A phenylalanine set in a loop, close to a proline and a lysine, marked the binding site modelled on the target, the minor capsid protein from Bacillales. The binder was a nanobody, numbered here sequentially and not by an antibody scheme. All structures and mutational effects were computed, and none was measured experimentally.

Target sequence: MVRPIPKQLLIHSVQYREYEQNERWGERWLDIVPVINVLVKPSTSLTVTATGEQVNSQSILFLDAKYSKPFVEMKEKSEVIFNGRTMKVNKVSPFYTFDGDLPHHYEVELI

Starting binder: QVQLQESGGGLVQPGGSLRLSCAASGTTVGAYSMGWYRQAPGKERELVASIYSDGDTSYAESVEGRFTISRDNVKNTLYLQMNSLKPEDTAMYYCRDMPSGSWGQGTQVTVSS

Backbone model:
Amino acid sequence: MVRPIPKQLLIHSVQYREYEQNERWGERWLDIVPVINVLVKPSTSLTVTATGEQVNSQSILFLDAKYSKPFVEMKEKSEVIFNGRTMKVNKVSPFYTFDGDLPHHYEVELI
Amino acid sequence: QVQLQESGGGLVQPGGSLRLSCAASGTTVGAYSMGWYRQAPGKERELVASIYSDGDTSYAESVEGRFTISRDNVKNTLYLQMNSLKPEDTAMYYCRDMPSGSWGQGTQVTVSS
Repeated sequence: MVRPIPKQLLIHSVQYREYEQNERWGERWLDIVPVINVLVKPSTSLTVTATGEQVNSQSILFLDAKYSKPFVEMKEKSEVIFNGRTMKVNKVSPFYTFDGDLPHHYEVELI
Repeated sequence: QVQLQESGGGLVQPGGSLRLSCAASGTTVGAYSMGWYRQAPGKERELVASIYSDGDTSYAESVEGRFTISRDNVKNTLYLQMNSLKPEDTAMYYCRDMPSGSWGQGTQVTVSS
């Protein structure tokens, strides 16, 4: 049995605006949905200035099927807001159990 | 594969009640997050209620105290009990399987005297 991501690591919350393309409306972003019990992990080295400024060119967002609320398949081009910074969903990687149809977690590349 | 069928919408007077149902196949209603969204004419589709794998729930401020999301894992069905309905609740209501992103076709709720 594949264990969930430990809940003590899922310390972050983000605001999520899902991108939707529809023949009737074209492109739009849905209303903000809070997504709690996630992990936003920097994917590059961080340099912290004396004023506390962080440079974040790329991050990985982790969603866990057991703990994240909601557990949602994020869409490319969607917006993720974390600590006042708006990032864009670039790639969504699902990780499945061996029975093939139940995602264990998502890794979401943010730019 | 994930298929969702909403029912239970209709015309109701202000202060009335309706119960929406969403029959699901190709997914297990109790396994992951599911929710009800609504879309009024000229407005963006908004999340009104969510239920999570552990049974916990969340509601939009505009419906909290009036709407109750629930599920029946035996029937594989999601519900939205809507009480104290207001004209502002008039919308097309959609259920959603959040991990797959699948939507139902929607059921219309109209609150009018």

Each variant was made from, and compared with, the best design so far, called the parent. All mutations were in the binder.

## Variant 1

With Tyr32 to Glu and Tyr52 to Asp, predicted affinity was far lower, and the binder could not be placed reliably. In the parent, CDR1 Tyr32 lay against target Ala65, Phe71, Leu102 and Pro103, and CDR2 Tyr52 against target Lys69 and Pro70. Acids may have replaced this largely nonpolar packing poorly, though their effects were not separated.

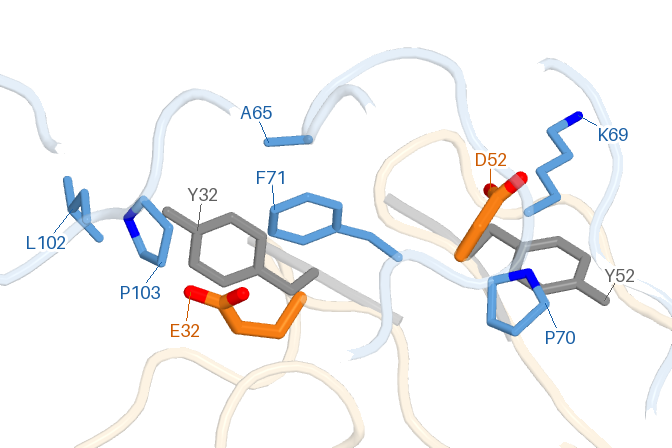
Tyr32 to Glu and Tyr52 to Asp, overlaid on the parent's pose near target Pro70 and Phe71, with old side chains gray, new ones orange and target residues blue. Dashes in these pictures mark polar contacts in a single prediction; the text counts only contacts that most of the models share.

## Variant 2

The Tyr52 to Glu variant was predicted to bind much more weakly, and its pose was uncertain. Glutamate could in principle pair with target Lys69, but in this parent it apparently did not make up for the ring's packing on Lys69 and Pro70.

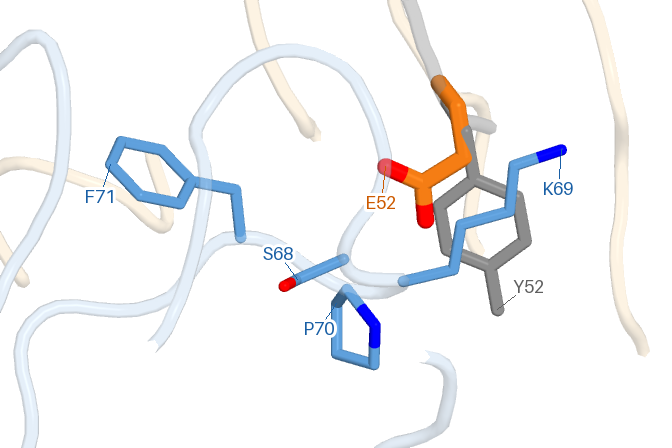
Tyr52 to Glu beside target Lys69, Pro70 and Phe71.

## Variant 3

Given Ser33 to Phe and Ser100 to Arg, expected binding was greatly diminished, with no dependable pose. Ser33 in CDR1 had fitted against target Pro70 and Phe71 and hydrogen-bonded to the Phe71 backbone, whereas Ser100 in CDR3 only grazed target Glu73. Phenylalanine cannot make that bond and may have crowded the loop.

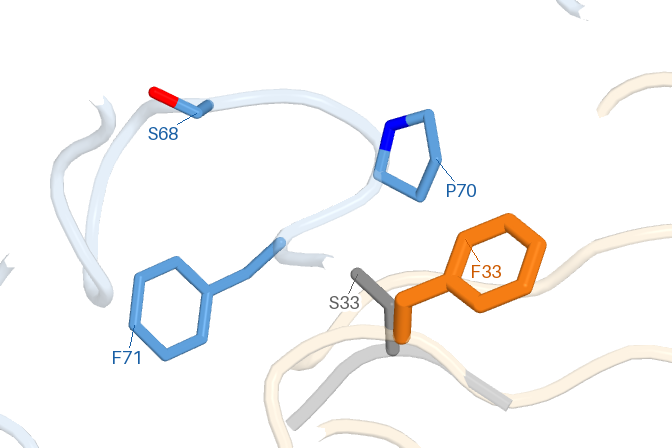
Ser33 to Phe, overlaid on the parent's pose near target Pro70 and Phe71.

## Variant 4

Asp54 to Pro and Asp56 to Gly yielded a much looser predicted binder, whose placement was unresolved. Both CDR2 aspartates had formed salt bridges with target Lys69. Removing the charges together, or reshaping the loop with proline and glycine, could have been responsible.

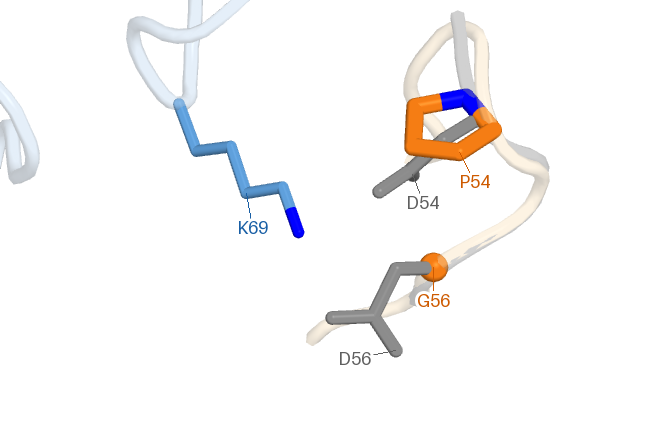
Asp54 to Pro and Asp56 to Gly, overlaid on the parent's pose near target Lys69.

## Variant 5

Tyr32 to Gln made the binder far worse in the prediction and left no trustworthy pose. Besides packing on the nonpolar patch, tyrosine had hydrogen-bonded to the backbone of target Pro103. A flexible amide evidently did not substitute for it here.

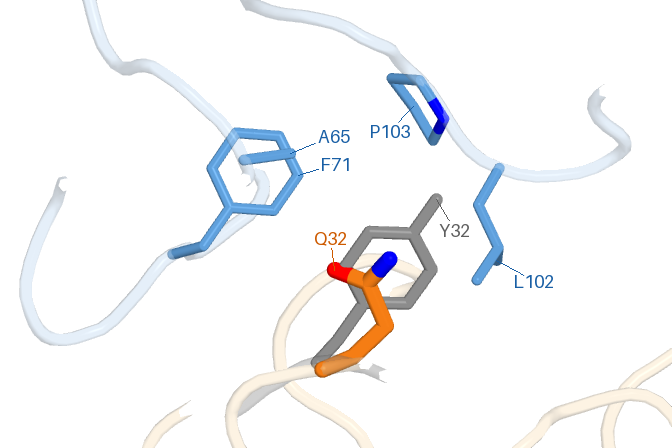
Tyr32 to Gln beside target Ala65, Phe71, Leu102 and Pro103.

## Variant 6

Against the parent, Tyr32 to Phe with Pro99 to Glu lost heavily on predicted binding, and no orientation was well supported. Phenylalanine lacked the tyrosine hydroxyl. Pro99 in CDR3 had rested on target Phe71, its backbone hydrogen-bonded to target Tyr106, so glutamate probably brought charge into nonpolar surroundings. Either mutation could have contributed.

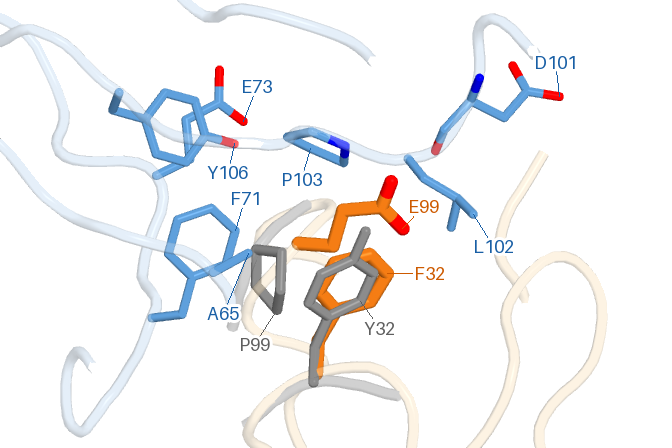
Tyr32 to Phe and Pro99 to Glu, overlaid on the parent's pose near target Phe71, Pro103 and Tyr106.

## Variant 7

Once Ala31 to Ser and Ser100 to Arg were in the sequence, predicted affinity was higher, and this variant became the parent. Position 31 in CDR1 made no persistent target contact either way. Arg100 reached further than serine, forming a salt bridge with target Asp101 and lying against target Leu102. This offered a plausible explanation, although neither mutation was tested alone.

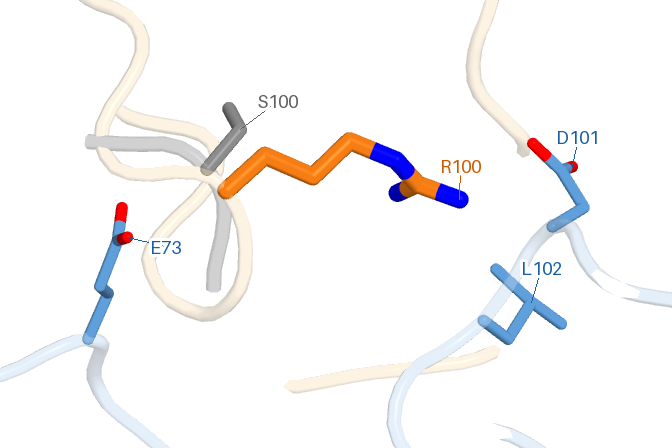
Ser100 to Arg beside target Glu73, Asp101 and Leu102.

## Variant 8

The Tyr32 to Ser variant was predicted to bind more strongly and was carried forward. In this parent, Tyr32 packed only on target Ala65 and Leu102. Serine made no lasting contact, but binder Pro99 now met Leu102. A small residue may have let CDR3 settle onto the patch, which the longer glutamine, tried in the starting design, might not have allowed.

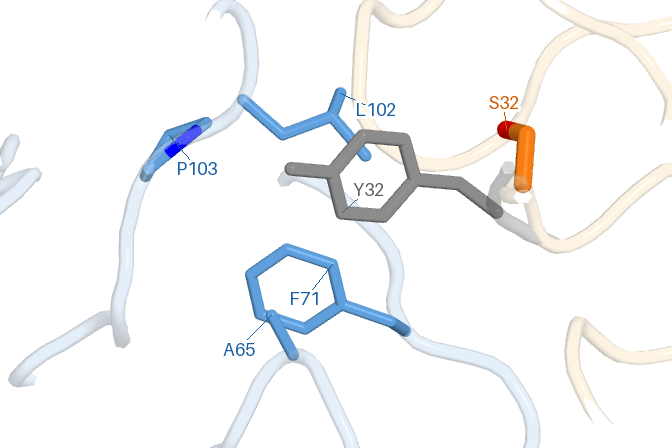
Tyr32 to Ser beside target Ala65, Phe71, Leu102 and Pro103.

## Variant 9

Given Tyr52 to Gln and Met98 to Ile, expected binding fell sharply, and the complex was poorly defined. Tyr52 had covered target Lys69 and Pro70. Met98 in CDR3 had lain across target Pro70 and Val72, with a main-chain hydrogen bond to target Glu73. Branched isoleucine may have fitted less well there, but the loss of the ring confounded this reading.

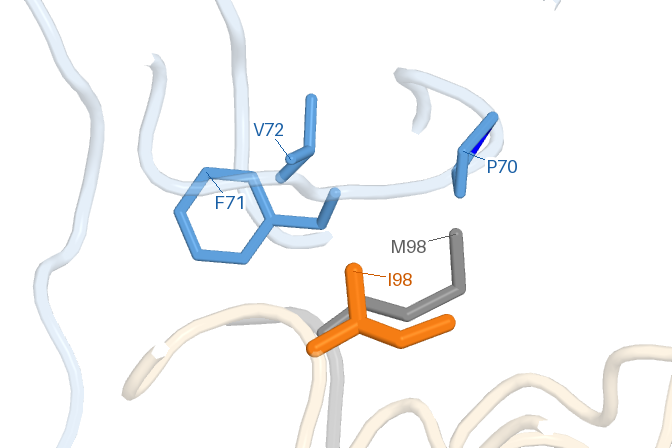
Met98 to Ile beside target Pro70, Phe71 and Val72.

## Variant 10

Tyr52 to Glu and Pro99 to Val yielded a tighter predicted binder, which became the parent. Glu52 kept the packing on target Lys69 and Pro70 and added a hydrogen bond to the target Phe71 backbone. Val99 stayed on Phe71 and met target Pro103, giving up proline's contacts with Leu102 and Tyr106. Binder Ser33 left Pro70, and binder Asp54 lost its salt bridge to Lys69.

Because Glu52 alone had fared badly in the starting design, its effect apparently depended on Val99 or on the mutations adopted in between.

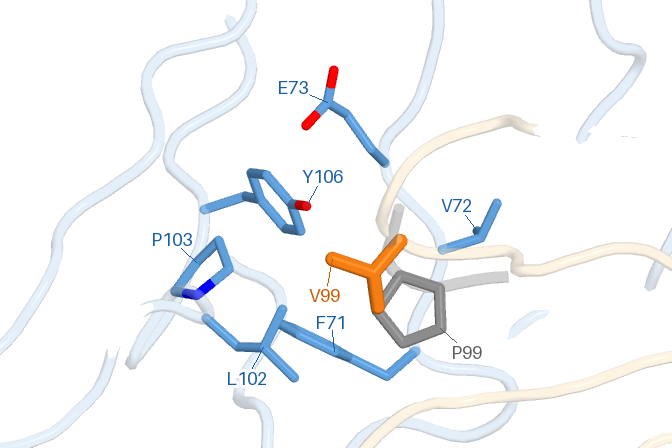
Pro99 to Val beside target Phe71, Leu102, Pro103 and Tyr106.

## Variant 11

Ser50 to Leu and Val99 to Leu made predicted binding much worse, and the binder found no reliable position. Ser50 in CDR2 had just brushed target Pro70, while Val99 sat against target Phe71 and Pro103. Both mutations added bulk, suggesting limited room at one or both positions.

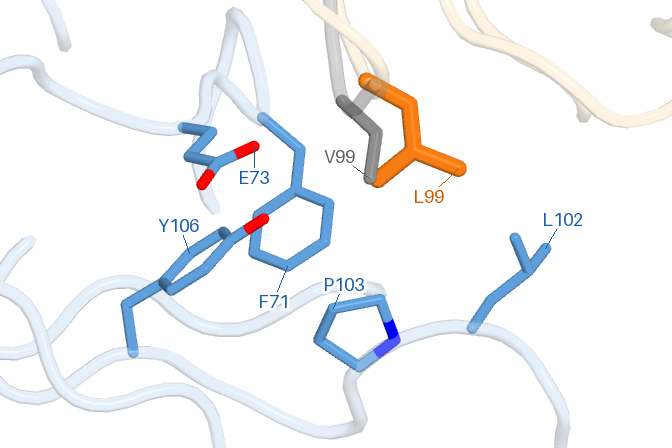
Val99 to Leu beside target Phe71, Leu102 and Pro103.

## Variant 12

Against the parent, Met98 to Phe with Val99 to Glu lost by a wide predicted margin, with the pose in doubt. A rigid ring replaced the flexible methionine on target Pro70 and Val72, and an acid replaced the valine on target Phe71 and Pro103. Either could have disrupted the nonpolar contact made by CDR3.

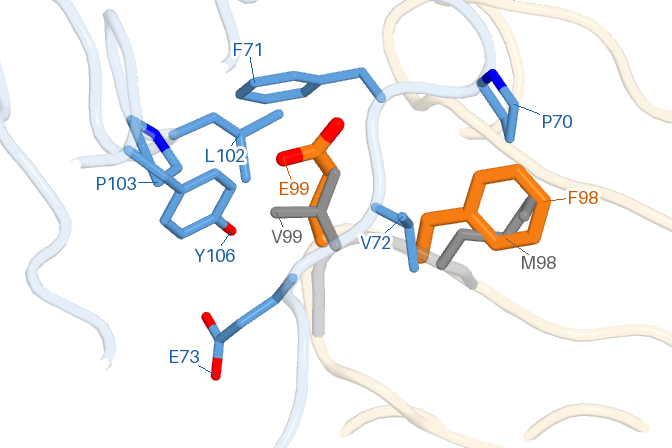
Met98 to Phe and Val99 to Glu, overlaid on the parent's pose near target Pro70, Phe71, Val72 and Pro103.

## Variant 13

With Ser32 to Phe and Glu52 to Phe, predicted affinity was far lower. Where serine had only skimmed target Leu102, Phe32 packed on Ala65, Phe71 and Leu102. Phe52 remained on target Lys69 and Pro70 but lacked the hydrogen bond to the Phe71 backbone. Binder Ser33 shifted its packing from Phe71 to Pro70, binder Asp54 regained its Lys69 salt bridge, and binder Glu44 lost its packing on target Asp31. The added aromatic contact evidently did not offset the losses.

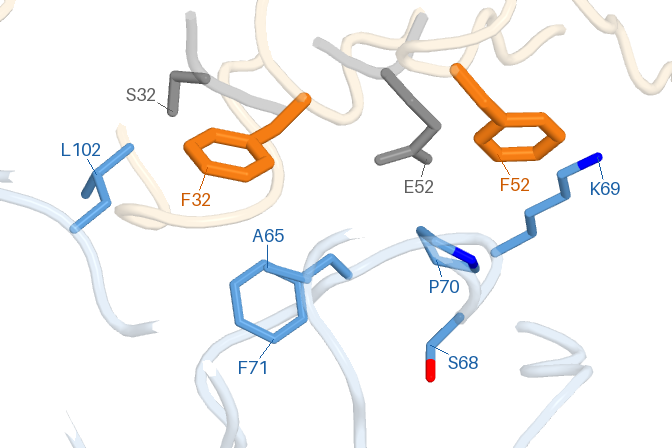
Glu52 to Phe and Ser32 to Phe beside target Ala65, Lys69, Pro70, Phe71 and Leu102.

## Variant 14

The variant carrying only Ser32 to Phe was predicted to bind much more weakly. The ring packed on target Leu102, and binder Asp54 again paired with target Lys69, but binder Met98 came away from target Val72. This mutation therefore sufficed for a large predicted loss, possibly because its bulk disturbed the seating of CDR3.

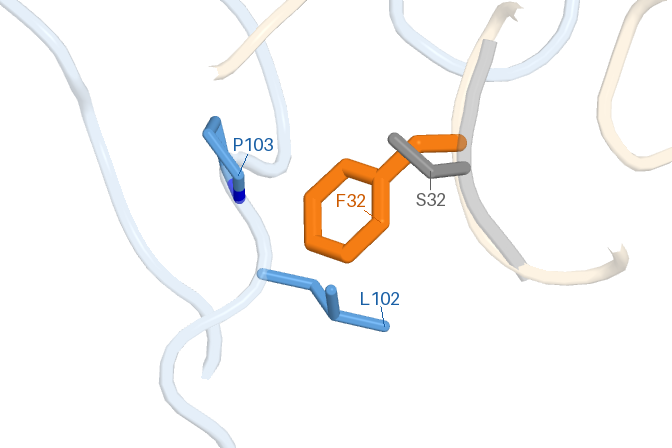
Ser32 to Phe beside target Leu102 and Pro103.

## Variant 15

Given Ser33 to Leu and Arg96 to Lys, expected binding was greatly diminished, and no convincing pose emerged. Leucine could not reproduce the hydrogen bond from Ser33 to the target Phe71 backbone. Arg96 in CDR3 had formed a salt bridge with target Glu18, near the like-charged target Lys75. Lysine kept the charge but offered different geometry, so the cause remained ambiguous.

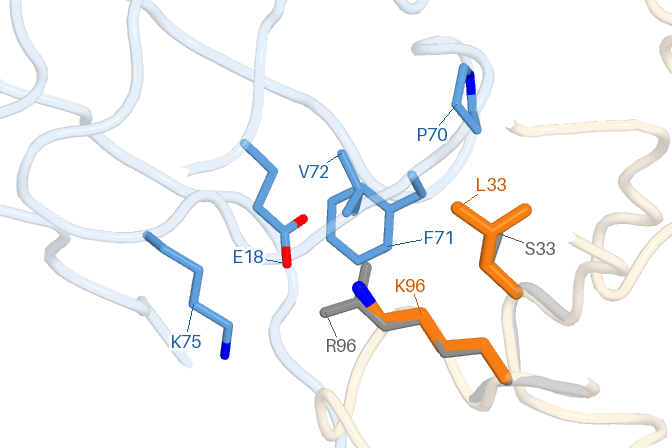
Ser33 to Leu and Arg96 to Lys, overlaid on the parent's pose near target Glu18, Phe71 and Lys75.

## Variant 16

Asp54 to Gln and Arg100 to Lys yielded a tighter predicted binder, and both were retained. Asp54 had hardly reached target Lys66, whereas the longer Gln54 packed on it and hydrogen-bonded to its backbone. Lys100 kept none of arginine's hold on target Asp101 and Leu102, and binder Asp56 lost its salt bridge to target Lys69. In the framework, Arg45 gained packing on target Trp25 and Leu30, and Tyr94 on Trp25. These gains suggested a shift in pose that could not be assigned to either mutation.

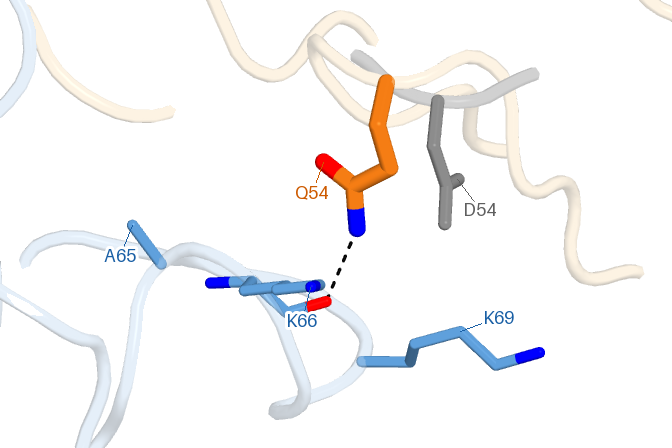
Asp54 to Gln beside target Ala65, Lys66 and Lys69.

## Final design and site preferences

Variant 16 was the best design overall, with a confidently modelled interface and much better predicted binding than the start. It carried Ala31 to Ser, Tyr32 to Ser, Tyr52 to Glu, Asp54 to Gln, Pro99 to Val and Ser100 to Lys.

Final binder: QVQLQESGGGLVQPGGSLRLSCAASGTTVGSSSMGWYRQAPGKERELVASIESQGDTSYAESVEGRFTISRDNVKNTLYLQMNSLKPEDTAMYYCRDMVKGSWGQGTQVTVSS

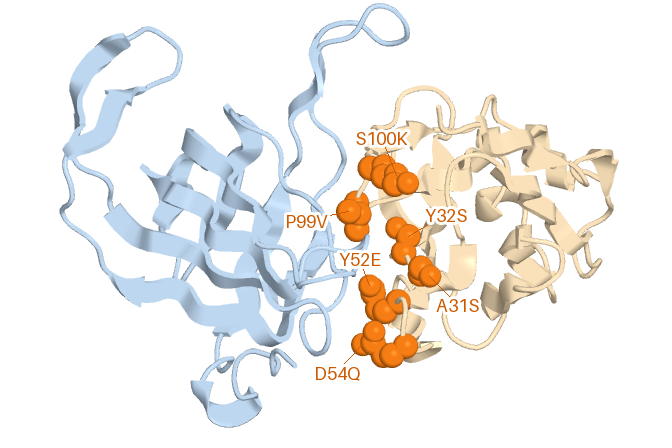
The whole final complex, with the target pale blue, the binder pale orange and side chains that differ from the start as orange spheres.

The predictions favored a close fit to the target loop from Lys66 to Glu73. Polar binder side chains engaged its backbone: Ser33 and Glu52 at Phe71, and Gln54 at Lys66. Nonpolar packing came from flexible Met98 on target Pro70 and Val72, and compact Val99 on target Phe71, Leu102 and Pro103. Binder Arg96 supplied a positive charge opposite target Glu18.

The framework formed a further contact area that was not probed by mutation. Binder Tyr37, Arg45, Tyr94 and Trp103 covered the target's Trp25 and Leu30 patch, while binder Glu44 and Arg45 paired with target Arg17 and Glu20, respectively.

Once CDR3 lay on the nonpolar patch, the predictions favored serine over an aromatic residue at binder position 32. They also argued against bulk at 33 and 50, isoleucine or phenylalanine at 98, and leucine or glutamate at 99, although these were tested only alongside other mutations. Salt bridges to target Lys69 and Asp101 were dispensable in the final model, and Glu52 was favored only in a sequence that also carried changes in CDR1 and CDR3.